The target is the bacterial UPF0102 protein ENM20_04105: MSPKTSSFARGRDAEERAAEYLERLGYRIIGRNVRVGRLGEIDLVAYDGEVLVFIEVKARSSKRFGLPEDALTLRKQRRLLEVARAYLSLSGLEGIVCRFDVIALELGAQPPAIRLYRNAFGSEEAL

The starting design is a 64-residue minibinder: QLPPLEDDEISVNFKSEESYKEMMAIFRRFRERLVESGKGTPEQLARIDRNMELLRENWEEMKQ

Predicted structure:
Amino acid sequence: MSPKTSSFARGRDAEERAAEYLERLGYRIIGRNVRVGRLGEIDLVAYDGEVLVFIEVKARSSKRFGLPEDALTLRKQRRLLEVARAYLSLSGLEGIVCRFDVIALELGAQPPAIRLYRNAFGSEEAL
Amino acid sequence: QLPPLEDDEISVNFKSEESYKEMMAIFRRFRERLVESGKGTPEQLARIDRNMELLRENWEEMKQ
């Protein structure tokens, strides 16, 4: 049992694992921990071909909740969309071709499992 | 550790100079497309320019 398994330390390990996985798939990681004021933050930003990709990294040791968590997940999805829209507006990138991906790391699995959900929520249309 | 951001500020962590240059290239290419197509408003183009300068300042601070 490592004394380094705090949620903060796990979060950074998960982001690095996600970035390495995405790079093996041909993504180019161009930014990390992109903060927009006090609105929120995007874990990773990358290019996949010519598409700007916003990436949420989720790390789980075990299933915590069942069906009621779907509403909380949907609420977080909406918040992340608002963060990305604010990013695009403030930076002047309105209309850029972009999408959202989710990487889920299941740390309780042996070996740890990584799942990539391309275009997990929102739209990949240019805005 | 890092100071709080103002509501209209953006902060980005770059792992490498290559990542920074890739981000800047995205802004430059998108700006060029807006100009060539005639679809970029002066306000949008100004926001791109402002954010490219802010990203550059952010990168310079990270290098120190």

The site has two parts. The binder's short strand and the loop before it form backbone hydrogen bonds along the target's Arg32 to Gly37 stretch. The binder's helices cover a neighboring surface that includes the target's Arg28, Ile30 and the end of a helix around Ser91. All structures and binding effects here are computed rather than measured, so they could be mistaken. Each candidate mutates the baseline, the best design so far.

## Candidate 1: K15E and E22D

The binder's Lys15 forms a salt bridge with target Glu16 but lies against the like-charged Arg32, while binder Glu22 pairs with target Arg28. Would K15E with E22D give a better predicted binder?

No, a worse one. Glu15 pairs with Arg32 but sits near target Glu23, and Asp22 keeps its salt bridge but stops packing against Arg28. Either the new repulsion or the shorter reach could be responsible.

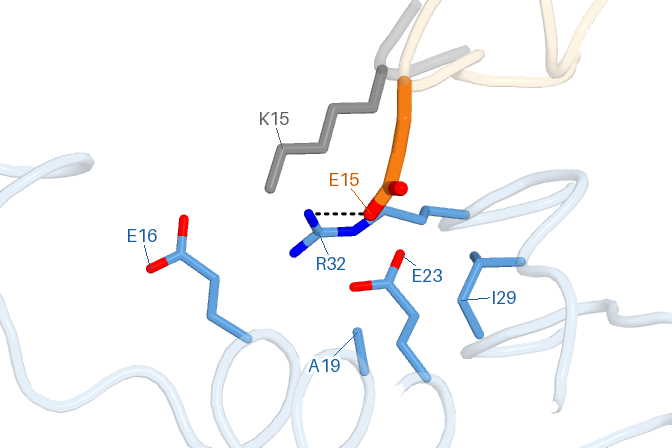
K15E, with the old side chain in gray, the new one in orange, and target residues including Glu16, Glu23 and Arg32 in blue. The close-ups each come from a single predicted structure, whose polar contacts are dashed; only those that persist from model to model count as bonds in the text.

## Candidate 2: F14Q

Phe14, in a binder loop, only grazes target Ile30. Does F14Q leave the target more firmly bound in the model?

No, far less firmly, and no reliable pose emerges. So faint a contact hardly explains this; perhaps the ring supports the binder's own fold.

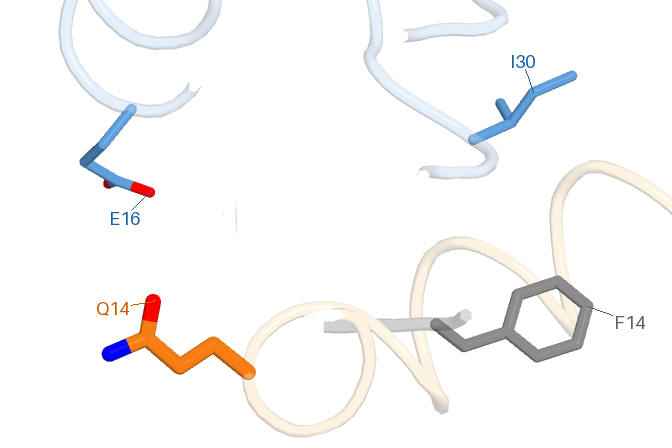
F14Q laid onto the earlier pose, near target Glu16 and Ile30.

## Candidate 3: E9Q and S11E

The binder's loop residue Glu9 and strand residue Ser11 make backbone hydrogen bonds to target Gly37 and Arg35, respectively. Would E9Q with S11E compromise the predicted hold?

Yes, it likely would. Both bonds survive and Glu11 even adds a salt bridge to Arg35, so the contacts offer no clear reason for the loss.

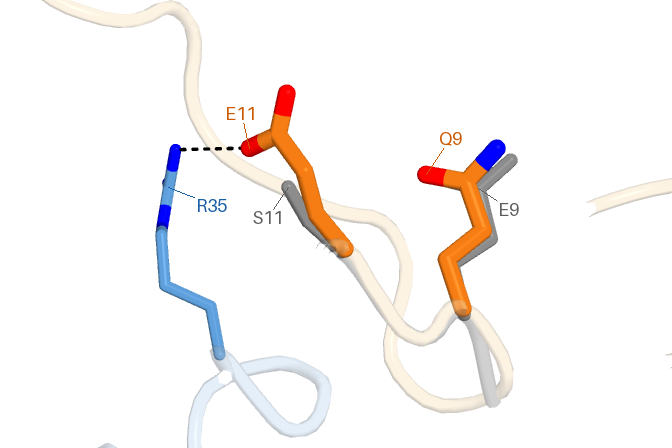
S11E and E9Q with target Arg35.

## Candidate 4: L5V and E22K

Leu5, in the binder's opening loop, rests against target Arg35 and Gly37, and Glu22, in its first helix, pairs with target Arg28. Do L5V and E22K weaken the modelled interaction?

Yes, greatly, and the binder can no longer be placed with confidence. Lysine facing arginine would turn attraction into repulsion, though the shorter valine may contribute too.

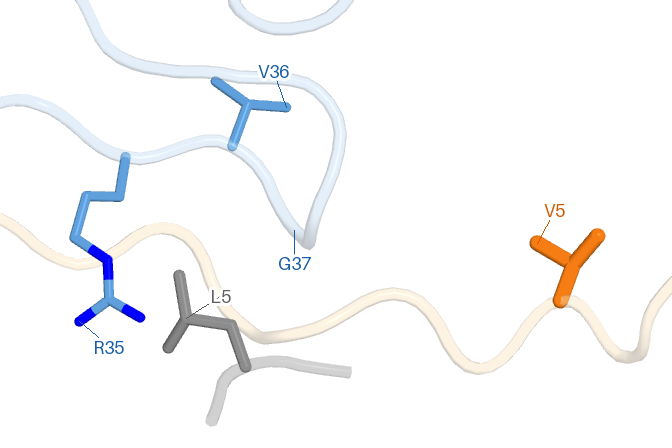
L5V laid onto the earlier pose, beside target Arg35, Val36 and Gly37.

## Candidate 5: M23Q

Met23, in the binder's first helix, leans on target Ile30. True or false: M23Q is predicted to favor binding?

True, by a large margin, and this becomes the baseline. Gln23 lies against target Tyr87 and hydrogen bonds to it, while binder Asn13 gains a hydrogen bond to target Asn33. Some packing is lost elsewhere, but the new polar contacts plausibly outweigh it.

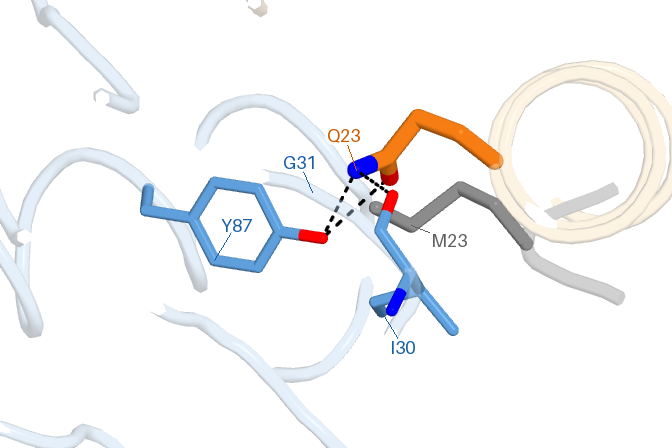
M23Q among target Ile30, Gly31 and Tyr87.

## Candidate 6: N13K

On the binder's strand, Asn13 pairs its backbone with target Arg32 and hydrogen bonds to Asn33. Does N13K strengthen the predicted grip?

No, it becomes much weaker, with no dependable pose. A long, positive side chain may be unwelcome beside Arg32.

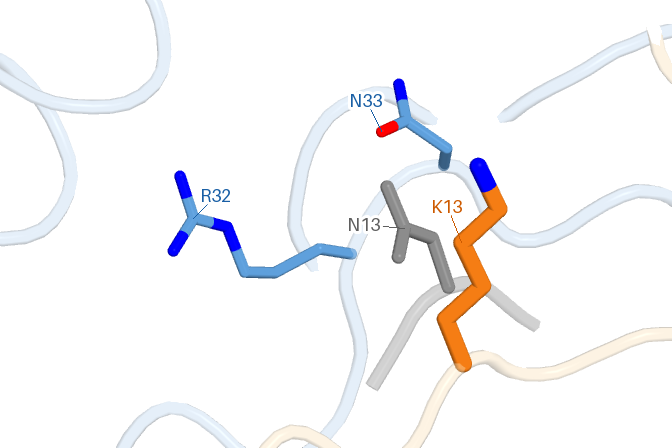
N13K beside target Arg32 and Asn33.

## Candidate 7: N13D and E22I

Binder Asn13 bonds to target Arg32 and Asn33, while binder Glu22 pairs with Arg28 and touches Ile30. Would N13D with E22I make a better binder, as modelled?

No, a far worse one. The pose shifts, Asp13 only brushes target Gly31 and Arg32, and Ile22 touches Arg28 and Ile30 but cannot form a salt bridge. Losing polar contacts at either position could account for the drop.

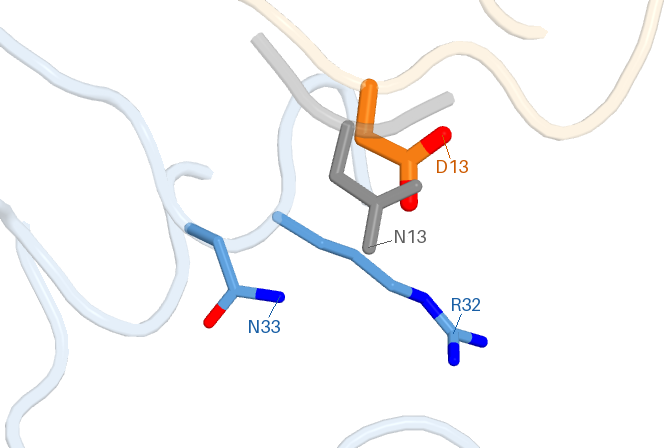
N13D with target Arg32 and Asn33.

## Candidate 8: N13R

The binder's small, neutral Asn13 nestles against target Arg32 and Asn33. Is the target expected to be held more firmly with N13R?

No, much less firmly. Arg13 keeps those contacts but comes close to target Arg12. Together with the lysine result, this suggests that positive charge is repelled here.

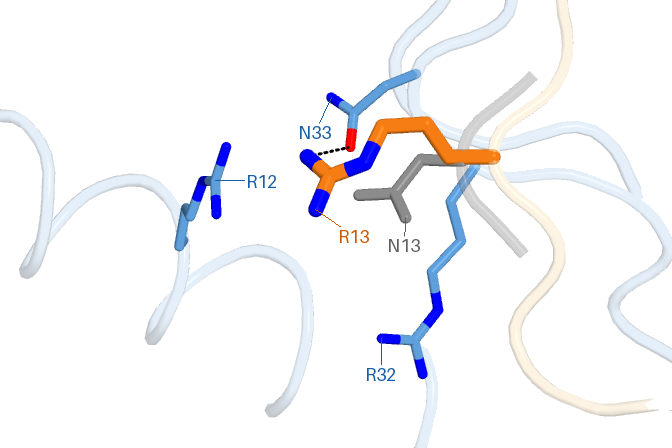
N13R near target Arg12, Arg32 and Asn33.

## Candidate 9: L5K and F14L

Binder Leu5 lies against target Arg35 and Gly37, and binder Phe14 skims Ile30. Would L5K with F14L loosen the computed hold?

Yes, severely. Neither new residue keeps a consistent target contact, and binder Asn13 lets go of Asn33. Lysine may be a poor neighbor for Arg35, or leucine may fail to replace the ring's structural support.

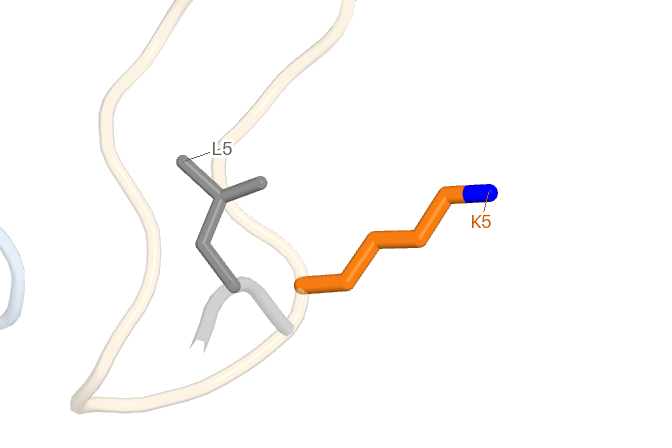
L5K, with the old binder laid onto the new pose and no target residue close enough to draw.

## Candidate 10: E22Q

Binder Glu22 makes its salt bridge to target Arg28 while resting on Ile30. Does E22Q weaken the predicted interaction?

Yes, by a lot. Gln22 touches both residues, but the salt bridge is gone. Since glutamine is nearly the same shape as glutamate, the negative charge is probably what matters.

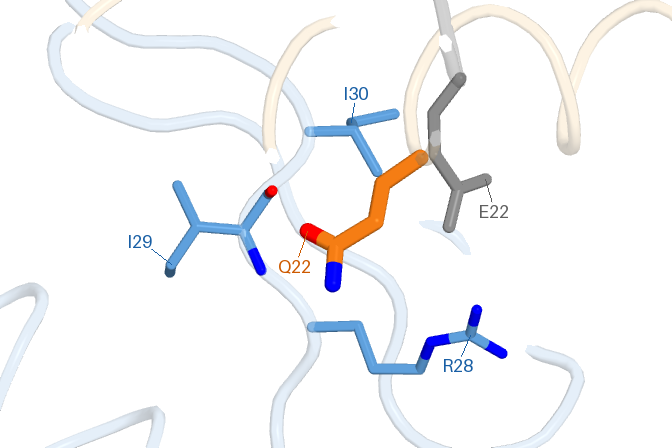
E22Q beside target Arg28, Ile29 and Ile30.

## Candidate 11: E6Y and S11N

The binder's loop residue Glu6 just reaches target Gly37, and its Ser11 pairs with the backbone of Arg35. True or false: E6Y with S11N favors binding in the model?

False; the pair strongly disfavors it. Tyr6 finds no lasting contact. Asn11 keeps its backbone bond, but the pose shifts and binder Val12 and Asn13 lose contacts with the target strand. That disruption is a likely cause, though it can't be pinned on either mutation.

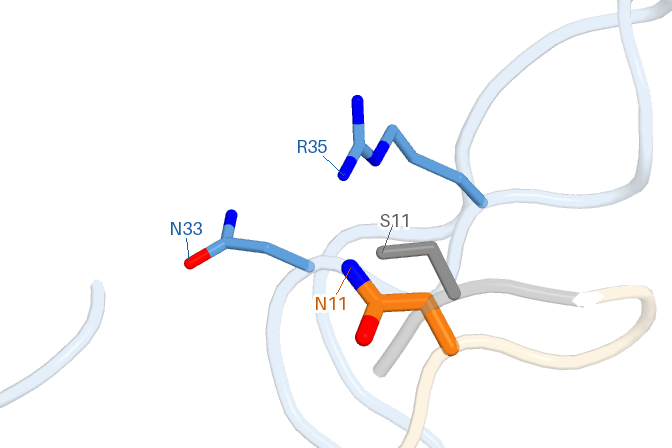
S11N near target Asn33 and Arg35.

## Candidate 12: D8F and S19V

Binder loop residue Asp8 lightly touches target Leu90. Ser19, in the first helix, meets target Ile30 and hydrogen bonds to the backbone of Ile29. Do D8F and S19V strengthen predicted binding?

No, it gets far weaker. Phe8 settles against target Val36 and Leu90, but Val19 lacks serine's hydrogen bond, and the shifted pose loses the bond from binder Ser11 to Arg35. The added hydrophobic contact apparently fails to compensate.

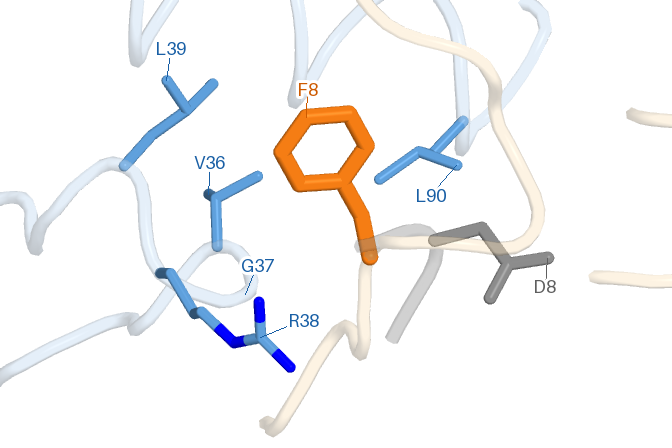
D8F with target residues including Val36, Leu39 and Leu90.

## Candidate 13: L2R and Q23M

Leu2, near the binder's N-terminus, hardly contacts target Arg35, while binder Gln23 hydrogen bonds to Tyr87. Would L2R with the reversion Q23M yield a better predicted binder?

Yes, and both mutations carry into the new baseline. Met23 gives up the hydrogen bond but packs against both Ile30 and Tyr87, which may suit its flexible, nonpolar side chain. Arg2 has no stable target contact, so its role is unclear.

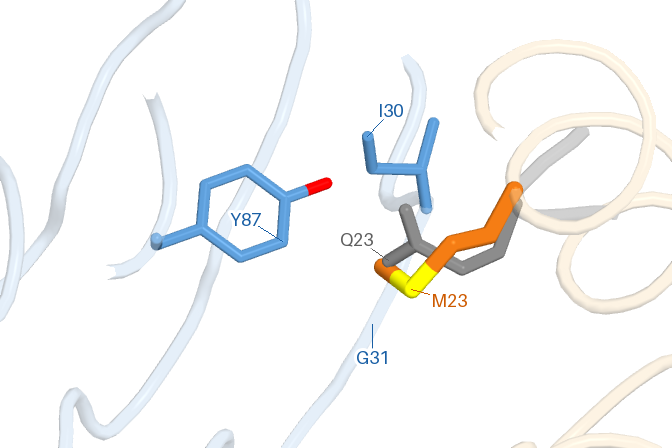
Q23M among target Ile30, Gly31 and Tyr87.

## Candidate 14: I10M

On the binder's strand, Ile10 now makes only glancing contact with target Arg35, Val36 and Leu90. Does I10M leave the modelled complex more firmly bound?

No, far less firmly. Met10 reaches target Val36, Tyr87, Leu90 and Ser91, but binder Met23 loses Tyr87 and Ile26 loses Ser91. The longer side chain may be crowding out its neighbors.

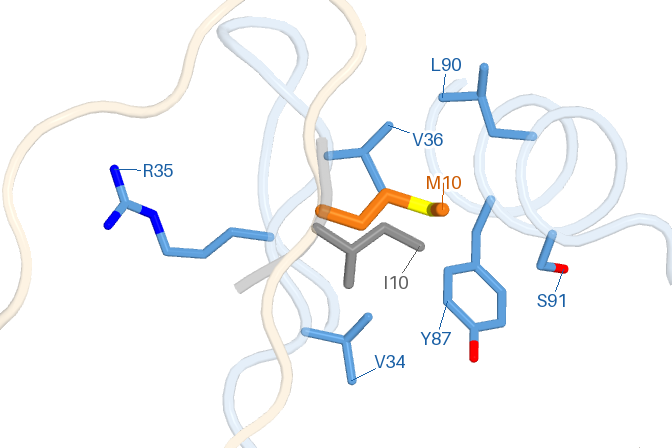
I10M with target residues including Val36, Tyr87, Leu90 and Ser91.

## Candidate 15: V12T

The binder's strand residue Val12 sits against target Gly31 and Val34. Is V12T expected to compromise the hold?

Yes, badly. Thr12 keeps Val34 but loses Gly31, and neighboring Asn13 loses target Asn33. Threonine swaps a methyl for a hydroxyl, which probably fits poorly in this nonpolar spot.

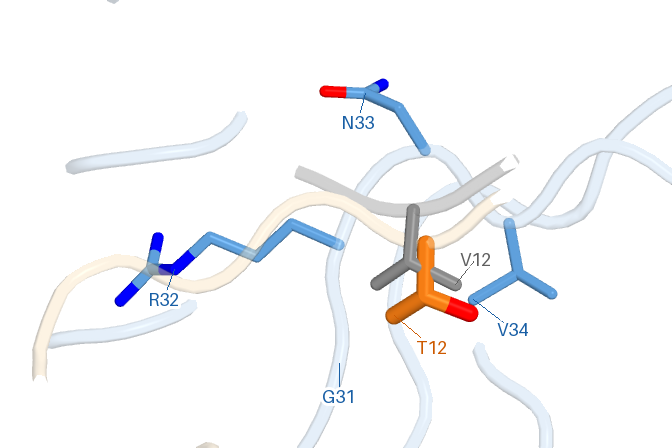
V12T beside target Gly31 through Val34.

## Candidate 16: S19Q

Binder Ser19 hydrogen bonds to the backbone of target Ile29 and touches Ile30. Does S19Q weaken the computed interaction?

No, it is essentially unaffected, and the baseline keeps serine. Gln19 loses the hydrogen bond but lies against both isoleucines, which may be an even trade.

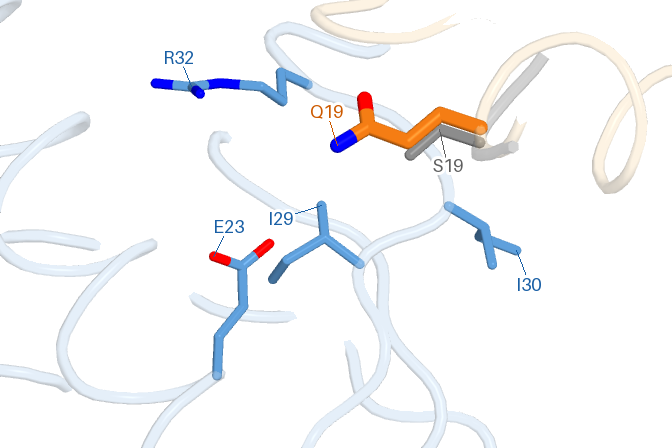
S19Q near target Glu23, Ile29, Ile30 and Arg32.

## Candidate 17: E9Q and V12K

Binder Glu9 makes a backbone bond to target Gly37, and binder Val12 covers Gly31 and Val34. True or false: E9Q with V12K favors predicted binding?

False; it is heavily disfavored, and no trustworthy pose appears. A charge in valine's snug position is the natural suspect, given the threonine result, but E9Q may share the blame.

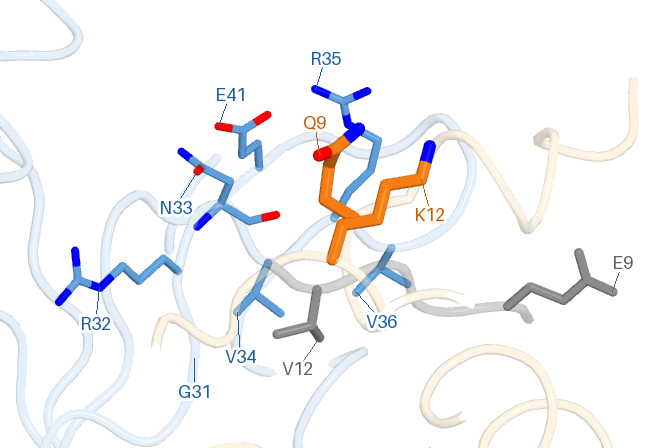
E9Q and V12K laid onto the earlier pose, with target Gly31 through Val36 and Glu41.

## Candidate 18: N13D and F30Y

Binder Asn13 bonds to target Arg32 and Asn33, and Phe30, in the first helix, covers target Leu90, Ser91 and Gly92. Do N13D and F30Y strengthen the modelled grip?

No, it stays roughly where it was, and neither is kept. Asp13 preserves asparagine's contacts, while Tyr30 retains Ser91 and Gly92. This hints that E22I was the larger problem in candidate 7, although the baselines differ.

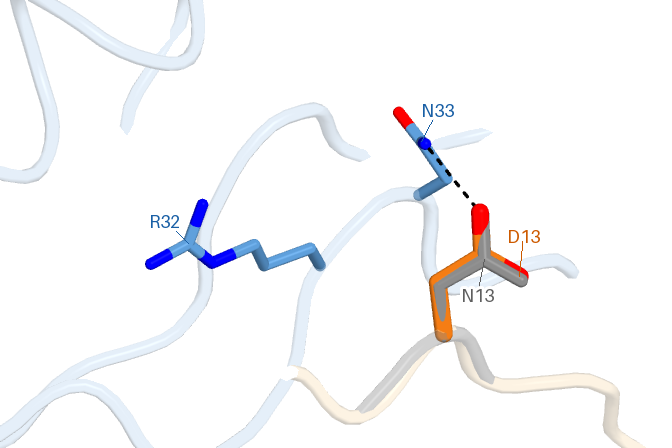
N13D next to target Arg32 and Asn33.

## The resulting design

The best design overall is candidate 13: QRPPLEDDEISVNFKSEESYKEMMAIFRRFRERLVESGKGTPEQLARIDRNMELLRENWEEMKQ

Its modelled interface is confident, and it is predicted to bind far better than the start. Because position 23 returns to methionine, the only net mutation is L2R. Arg2 makes no persistent contact with the target, so direct contacts at that position don't explain the gain.

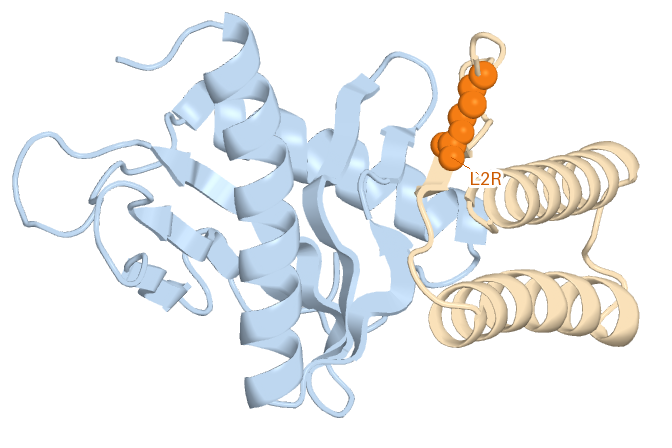
The final complex, with the target in pale blue, the binder in pale orange and the L2R side chain as orange spheres.

## What this target wants

The predictions favor a binder whose residues 9, 11 and 13 pair with the backbone of target Gly37, Arg35 and Arg32. Along that stretch, they prefer isoleucine to methionine at 10, nonpolar valine at 12, and a compact hydrogen-bonding side chain at 13: asparagine, or possibly aspartate.

On the binder's first helix, they favor glutamate at 22 opposite target Arg28. Position 23 does well when it reaches target Tyr87, through either glutamine's hydrogen bond or methionine's packing, and position 19 accepts serine or glutamine. The binder's hydrophobic Ile26, Phe27 and Phe30 cover target Leu90 to Leu93, though these positions are little explored. In the binder's loops, Arg2 and Phe14 are favored despite scant contact, and Leu5 looks useful, although it is never mutated alone.

The changes to avoid, as modelled, are positive charge at binder position 13, polarity at 12, loss of the negative charge at 22, and extra bulk that gains local contacts while displacing the strand or its neighbors.